# Designing a nanobody against ClpS, mutation by mutation

The target is the ATP-dependent Clp protease adapter protein ClpS from Planctomycetota: MSVPQIAAPAKENEAARREKPRRAPRYRVLLHNDHVTPMDFVVAMLLRHFHKTEHEAQRLTWEAHTRKVSLIAVLPLEQAEFRVAQVHAIARPRKFPLTLTYEPEE

The starting binder is a nanobody (VHH): QVQLVESGGGLVQAGGSLRLSCAASERTSGIITMGWFRQAPGKEREFVAAILWFSGDTDYADSVKGRFTISRDNNKNTISLQMNSLKPEDTAVYYCAALDFYVPKPREEDYQHWGQGTQVTVSS

Folding the sequences together gives this model.
């Protein structure tokens, strides 16, 4: 389901979520190559905001460099939106065009 | 806690060479920048060289450009400073330092982790 979740009660019941089968839509988060953003900054963003190991962050960064894009996470919409916004909010004041996007997994 | 341990200091004649090493503990996961500073007696500590851990990009103080080379040894989780054409004014305690985040052209106060230093003495 690609429709954003509408504001639900502030404290969604965890037990209710476990009682009903839920198919929250998942989103593929993509890291796009650019020729300006320093590699070490990209690695730092993957470590801090996507909780990657150093080896995985370096691999994903190199994958984006060589293949133009890398799949860095599959997350529920709200998480994808939040983490992408965090990274952009850090990158843009530094004039880095680092771009993350998200799209439905299908 | 990150632990940095310098080695390779000593006494050398002017024009000679030394190689310093800095070993970072396993707890250095997340380090983005490592570098070298030095402090001569009666002077403030000054920047010498830095390397970005993942890209390998380097930066040097003007006073050491062309003479000093910073490098990373991926197999040993260490950095090195190759010091050639040493001069008496290079005499100082040399400190290894590390930073857990990307900062363009980081200043001394940006570095979070410091070694205890190793003495380099260059005689005439």
């Amino acid at each position: 389901m690609s429709v954003p979740q509408i504001a639900a009660p502030a404290k969604e019941n965890e037990a209710a979520r476990r009682e009903k089968p839920r198919r929250a839509p998942r989103y593929r988060v993509l890291l796009h190559n650019d020729h300006v953003t320093p590699m070490d900054f990209v690695v730092a963003m993957l470590l801090r905001h996507f909780h990657k190991t150093e080896h995985e962050a370096q691999r994903l960064t190199w994958e984006a460099h060589t293949r133009k894009v890398s799949l860095i996470a599959v997350l529920p919409l709200e998480q994808a939106e939040f983490r992408v916004a965090q990274v952009h909010a850090i990158a843009r004041p530094r004039k880095f065009p680092l771009t993350l996007t998200y799209e439905p997994e299908e | 806690q990150v632990q940095l341990v310098e080695s390779g200091g000593g006494l050398v004649q002017a024009g000679g060479s030394l190689r310093l090493s800095c070993a970072a503990s396993e707890r250095t996961s997340g380090i983005i920048t490592m570098g070298w500073f030095r402090q001569a007696p009666g002077k403030e500590r000054e920047f010498v060289a830095a390397i970005l851990w993942f890209s390998g990009d380097t930066d040097y103080a003007d006073s050491v450009k062309g003479r000093f080379t910073i490098s990373r040894d991926n197999n040993k989780n260490t950095i090195s400073l190759q010091m050639n054409s040493l001069k008496p004014e290079d005499t100082a305690v040399y400190y290894c330092a590390a930073l857990d985040f990307y900062v363009p052209k980081p200043r001394e106060e940006d570095y979070q982790h410091w070694g205890q230093g190793t003495q380099v003495t260059v005689s005439s």

Residues are numbered sequentially along each chain, not by an antibody scheme. Every structure and binding outcome here comes from computational prediction, not from measurement.

The site is largely helical. The target's Asp40, Phe41, Val43, Ala44, Leu47 and Arg48 form one stretch, with Glu54, Gln58 and Arg94 nearby and Pro38, Lys52 and Phe96 in loops. The nanobody approaches with all three binding loops: CDR1 near Ala44 and Glu54, CDR2 around Asp40, and CDR3 between Pro38 and Arg48. Each step mutates the running best, initially the starting nanobody, and is compared with it.

## 1. Positions 29 and 54

Mutating serine 29 to tyrosine in CDR1 and phenylalanine 54 to tyrosine in CDR2 leaves the design scoring level with the start. Like the serine, Tyr29 only grazes the target's Glu54. The binder's Tyr54 keeps its backbone hydrogen bond to Asp40 and rests against Val43, Glu54 and Gln58, now also reaching Leu47. The added hydroxyl seems easily accommodated, but neither mutation is kept.

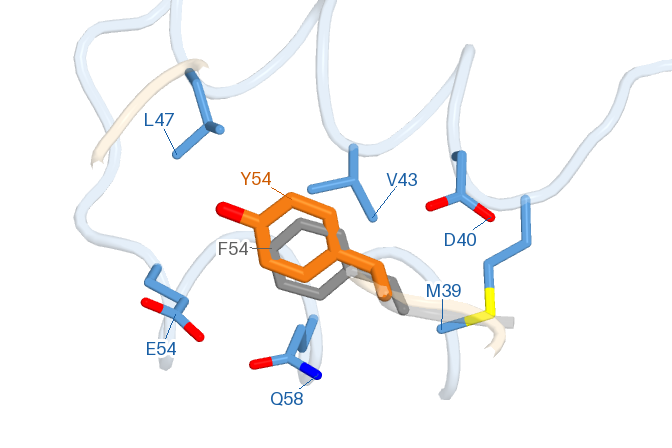
Phenylalanine 54 to tyrosine near the target's Asp40, Val43, Leu47, Glu54 and Gln58, with the old side chain gray, the new one orange and target residues blue. The close-ups each come from a single predicted structure, whose polar contacts are dashed; the text follows the consensus of the predictions, so the two can differ.

## 2. Positions 29 and 102

Serine 29 to tyrosine with tyrosine 102 to tryptophan in CDR3 is computed to be strongly unfavorable. Tyr102 lay against the target's Pro38, Asp40, Phe41 and Phe96, but the variant cannot be placed reliably. Since Tyr29 was tolerated in step 1, suspicion falls on the larger ring, although it is not tested alone.

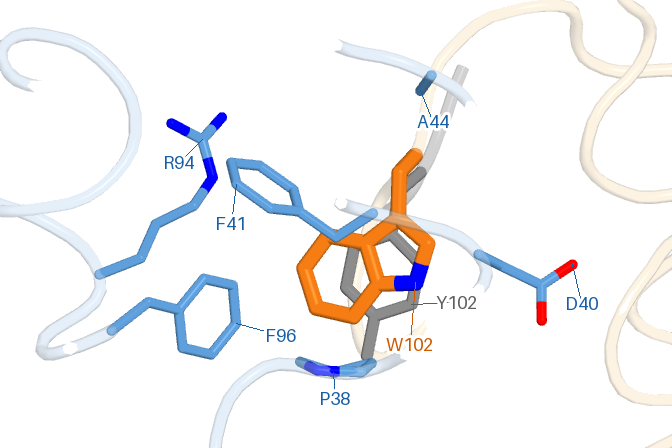
Tyrosine 102 to tryptophan beside the target's Pro38, Asp40, Phe41 and Phe96.

## 3. Positions 29 and 101

With serine 29 to threonine and phenylalanine 101 to glycine, the predicted result hardly moves. Thr29 remains at the fringe of the target's Glu54. Glycine gives up the ring's contacts with Met45 and Arg48, while the binder's Ile32 gains one with Asp40. Losing a whole ring so cheaply suggests that Phe101 contributes little. The start remains the running best.

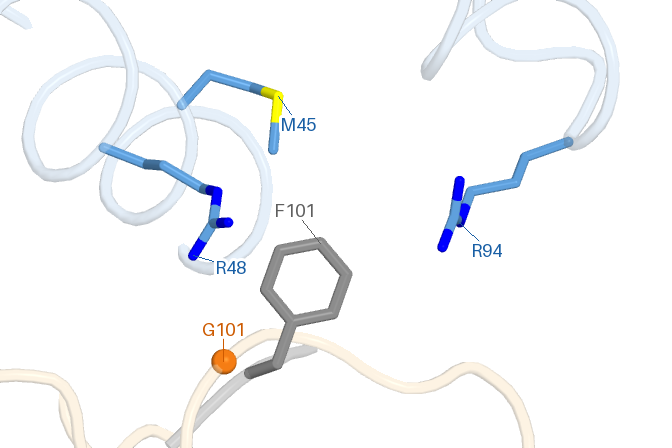
Phenylalanine 101 to glycine near the target's Met45, Arg48 and Arg94.

## 4. Positions 28 and 102

Threonine 28 to serine and tyrosine 102 to phenylalanine are together computed to be neutral, and are not kept. Either residue at 28 merely brushes the target's Glu54. Phe102 meets Pro38, Asp40, Phe41 and Phe96 just as tyrosine did, so this mostly nonpolar patch appears to need the ring more than the hydroxyl.

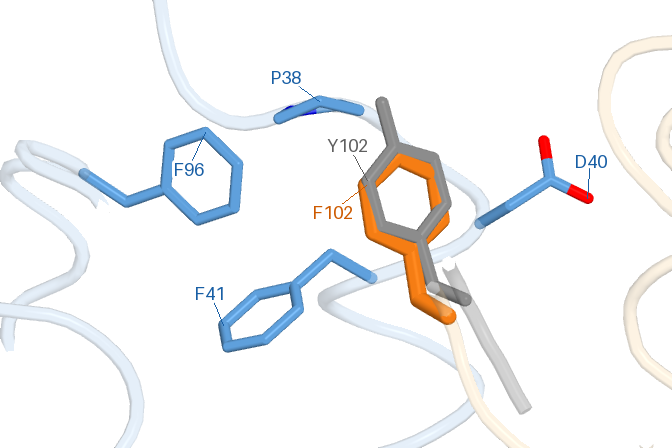
Tyrosine 102 to phenylalanine against the target's Pro38, Asp40, Phe41 and Phe96.

## 5. Positions 54 and 102

A variant combining phenylalanine 54 to serine with tyrosine 102 to phenylalanine scores far below the running best. No dependable binding geometry emerges. Phe102 was acceptable in step 4, which points to Ser54: it is probably too small to cover the target's Val43 and Gln58 as the ring did.

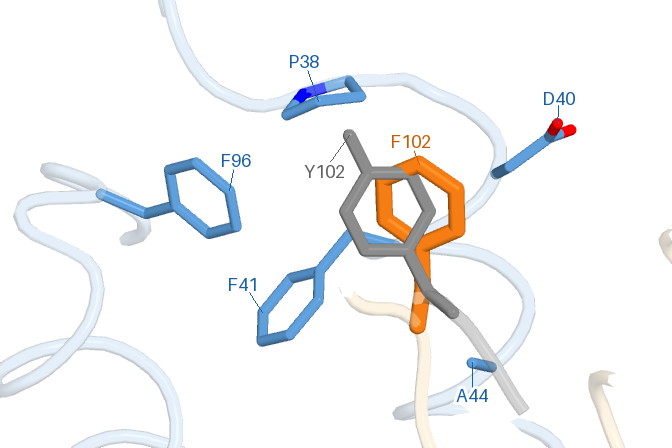
Tyrosine 102 to phenylalanine with the target's Pro38, Phe41, Ala44 and Phe96.

## 6. Positions 29 and 55

Serine 29 to asparagine plus serine 55 to tyrosine is expected to hurt badly. The binder's Ser55 hydrogen-bonded to the target's Asp40 through both backbone and side chain, and the variant's placement is now uncertain. A bulky ring may not fit where a short hydroxyl met the carboxylate, though Asn29 could share the blame.

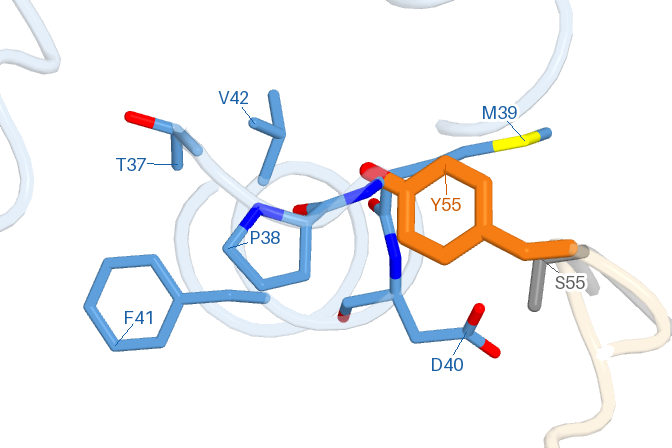
Serine 55 to tyrosine near the target's Pro38, Met39 and Asp40, with the variant laid onto the earlier design's pose.

## 7. Positions 30 and 32

Changing glycine 30 to glutamine and isoleucine 32 to phenylalanine gives a design far inferior by the score. Previously, Gly30's backbone bonded to the target's Glu54 and Ile32 sat against Ala44. The variant has no clear position on the target. Both mutations add bulk, so either could crowd CDR1 away from the helices.

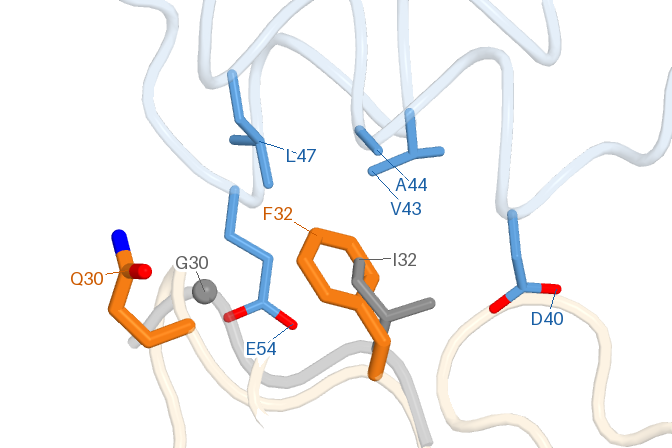
Glycine 30 to glutamine and isoleucine 32 to phenylalanine near the target's Ala44, Leu47 and Glu54.

## 8. Positions 28 and 29

Threonine 28 to isoleucine with serine 29 to tyrosine is computed to be favorable, and the pair enters the running best. Ile28 still only skims the target's Glu54. Tyr29, however, now lies against Leu47 and Glu54 and hydrogen-bonds to the backbone of Leu47 and Lys52. Tyrosine suits such a spot, offering a broad ring tipped with a polar group. It made no such bonds in step 1, so Ile28 may help orient it.

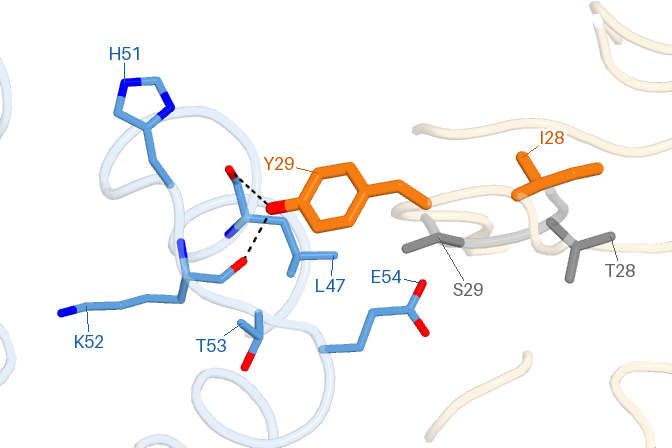
Threonine 28 to isoleucine and serine 29 to tyrosine beside the target's Leu47, Lys52 and Glu54.

## 9. Positions 28 and 32

Isoleucine 28 to leucine and isoleucine 32 to leucine drop the design far below the running best in the prediction. Ile28 was peripheral and Ile32 touched the target's Ala44, but the variant finds no trustworthy pose. Leucine is the same size and branches farther from the backbone, so shape may matter at one or both positions.

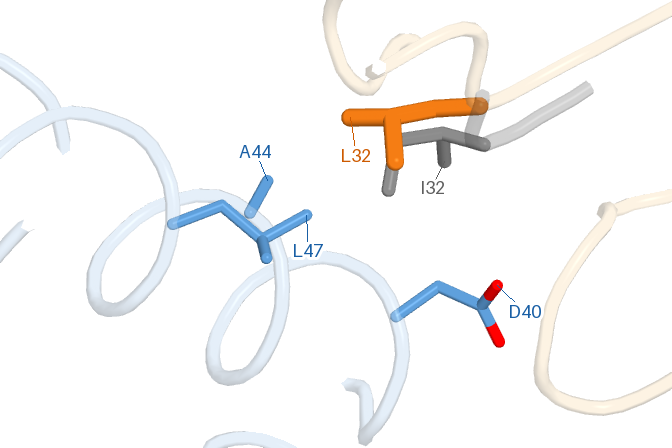
Isoleucine 32 to leucine near the target's Asp40, Ala44 and Leu47.

## 10. Positions 27 and 29

The pairing of arginine 27 to tyrosine with tyrosine 29 to leucine is computed to be very unfavorable. Neither new residue holds a lasting contact. Arg27 had only approached the target's Glu54, so the more visible loss is at 29, where leucine lacks the hydroxyl that reached the backbone of Leu47 and Lys52. Removing a positive charge near Glu54 may also matter.

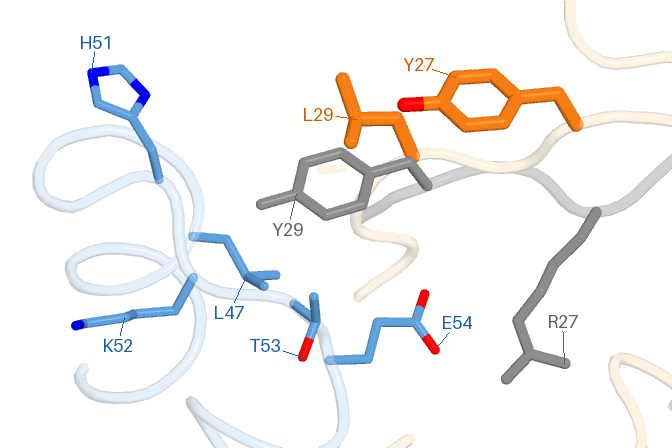
Arginine 27 to tyrosine and tyrosine 29 to leucine near the target's Leu47, Lys52 and Glu54.

## 11. Positions 54 and 101

Phenylalanine 54 to tyrosine together with phenylalanine 101 to aspartate is expected to help, and both are carried forward. Tyr54 retains the target's Asp40, Val43 and Gln58 but leaves Glu54. Where Phe101 leaned on Met45, Arg48 and Arg94, Asp101 forms salt bridges with the arginines, and the backbone of the binder's Tyr102 gains a hydrogen bond to Arg94. Tyr54 brought no gain in step 1, so charge pairing is the likelier explanation.

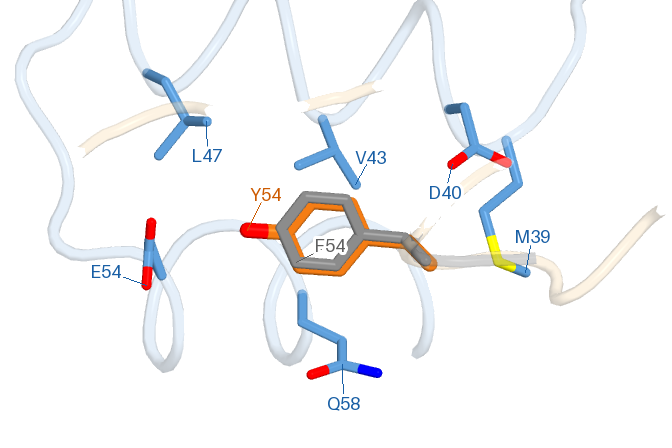
Phenylalanine 54 to tyrosine among the target's Asp40, Val43, Glu54 and Gln58.

## 12. Positions 52 and 100

After leucine 52 to phenylalanine in CDR2 and aspartate 100 to serine in CDR3, the design scores above the running best and replaces it. Phe52 presses on the target's Asp40, as leucine did. Ser100 loses the aspartate's salt bridge and backbone hydrogen bond to Arg48, and Tyr102's bond to Arg94 disappears too. These contacts do not explain the gain.

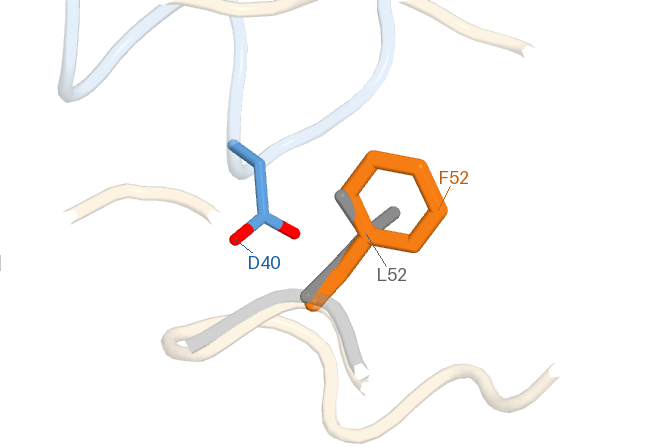
Leucine 52 to phenylalanine next to the target's Asp40.

## 13. Positions 57 and 102

Aspartate 57 to arginine and tyrosine 102 to tryptophan make no appreciable difference to the score, and are left behind. Position 57 has no stable target contact either way. Trp102 covers the target's Pro38, Asp40, Phe41 and Phe96 and extends to Arg94. Tryptophan can therefore fit here in the model, and the result of step 2 apparently depended on the surrounding sequence.

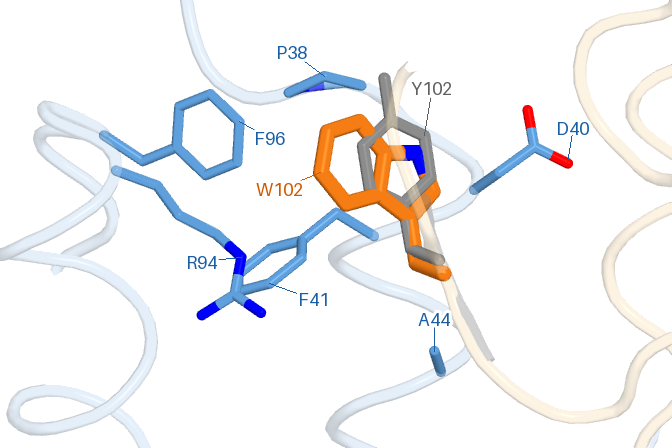
Tyrosine 102 to tryptophan against the target's Pro38, Phe41, Arg94 and Phe96.

## 14. Positions 53 and 55

Tryptophan 53 to arginine with serine 55 to histidine is markedly inferior by the score. Both positions keep their backbone bonds to the target's Asp40, and Arg53 adds a salt bridge to Glu54. The binder's Tyr54 also gains contact with Asp40, and Tyr102 bonds to Arg94 again. However, His55 lacks serine's side-chain bond to Asp40, and Tyr29 slips off the target's Glu54. Those losses, or removal of the tryptophan ring, may outweigh the additions.

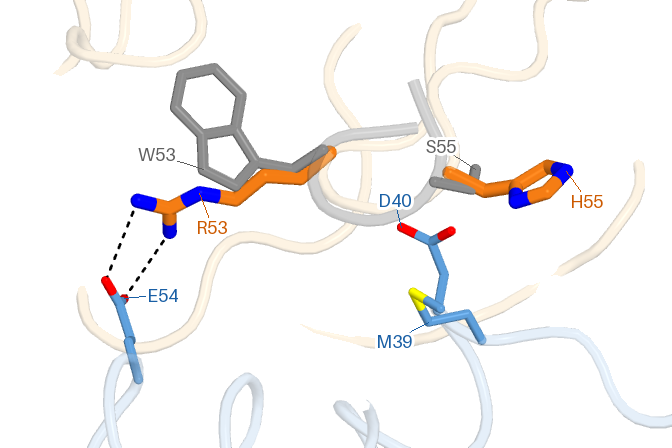
Tryptophan 53 to arginine and serine 55 to histidine near the target's Met39, Asp40 and Glu54.

## 15. Positions 28 and 32

Isoleucine 28 to valine and isoleucine 32 to threonine are expected to hurt considerably. Val28 loses its faint contact with the target's Glu54, and Thr32 only grazes Asp40 and Ala44. New contacts from the binder's Tyr54 to Asp40 and Glu54 do not compensate. Threonine branches like isoleucine but is shorter and polar, so it probably covers Ala44 poorly. As in steps 7 and 9, position 32 does not change alone.

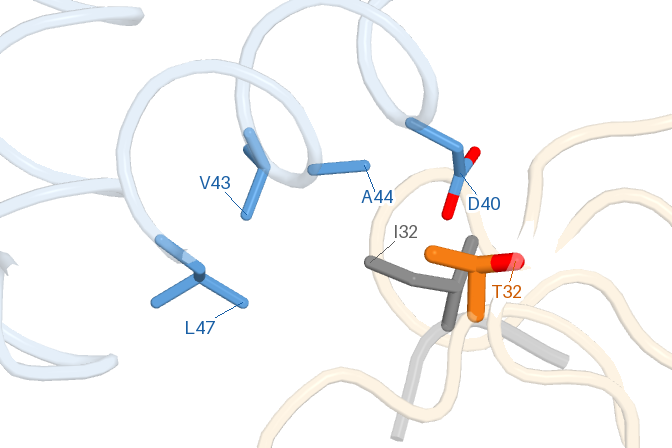
Isoleucine 32 to threonine near the target's Asp40, Val43, Ala44 and Leu47.

## 16. Positions 54 and 101

Mutating tyrosine 54 to arginine and aspartate 101 to leucine is computed to be highly unfavorable, leaving the binder's placement unresolved. Position 54 loses the ring that lay on the target's Val43 and Gln58, and position 101 loses the charge that paired with Arg48. Either could contribute, though the outcome echoes the loss of that ring in step 5.

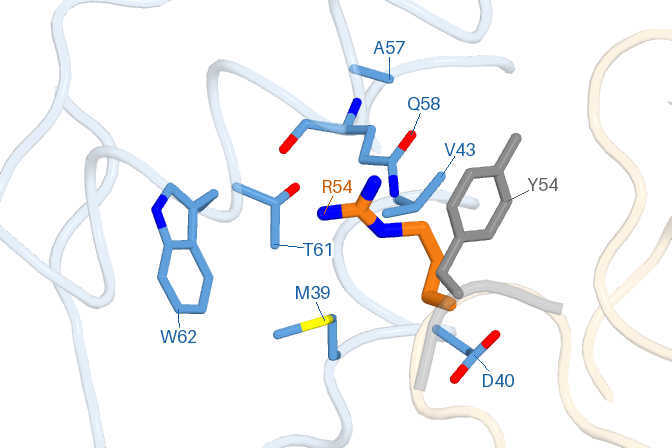
Tyrosine 54 to arginine near the target's Asp40, Val43 and Gln58, with the variant overlaid on the earlier design's pose.

## 17. Positions 29 and 101

Tyrosine 29 to serine and aspartate 101 to phenylalanine, both returns to starting residues, score below the running best and are not kept. Ser29 lets go of the target's Leu47, Lys52 and Glu54, while Phe101 touches Arg48 without a salt bridge. This supports the readings of steps 8 and 11, without separating the two effects.

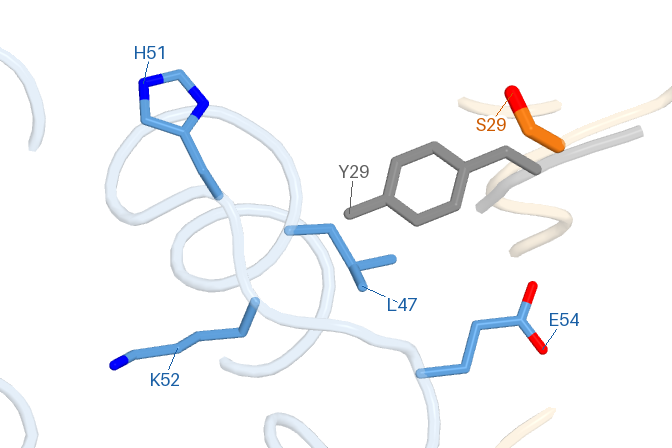
Tyrosine 29 to serine beside the target's Leu47, His51, Lys52 and Glu54.

## The final design

The best design overall comes from step 12: QVQLVESGGGLVQAGGSLRLSCAASERIYGIITMGWFRQAPGKEREFVAAIFWYSGDTDYADSVKGRFTISRDNNKNTISLQMNSLKPEDTAVYYCAALSDYVPKPREEDYQHWGQGTQVTVSS

It carries Ile28, Tyr29, Phe52, Tyr54, Ser100 and Asp101. It scores far above the start, and its interface is predicted with confidence.

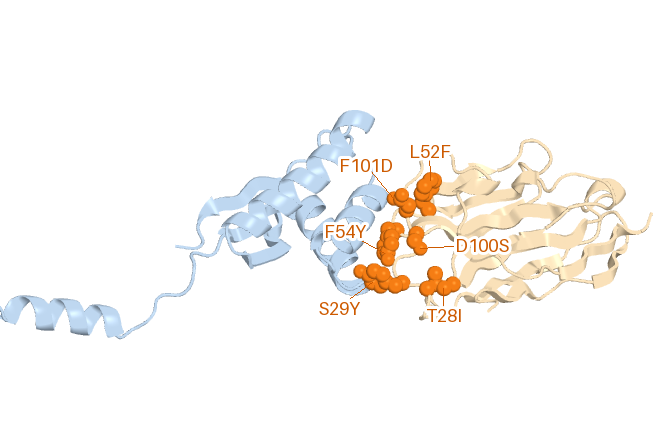
The whole final complex, with the target pale blue, the binder pale orange and side chains that differ from the start as orange spheres.

## What this target wants from a binder

The predictions favor a CDR2 that grips the target's Asp40 through the backbone of positions 53 to 55 and the small hydroxyl of Ser55, with Phe52 alongside. They favor aromatic rings at binder position 54, over Val43 and Gln58, and at 102, over Pro38, Phe41 and Phe96. Tyrosine or phenylalanine serves at either, while tryptophan at 102 depends on context.

In CDR1, the favored arrangement has Tyr29, accompanied by Ile28, reaching the backbone of the target's Leu47 and Lys52, with Gly30 bonded to Glu54 and Ile32 against Ala44. In CDR3, aspartate at 101 complements the target's Arg48.

The predictions argue against removing the ring at 54, enlarging Ser55, or replacing Gly30, Ile32 or a seated Tyr29, although each warning rests on paired mutations. An extra salt bridge does not by itself signal better predicted binding, particularly when established contacts are lost along the way.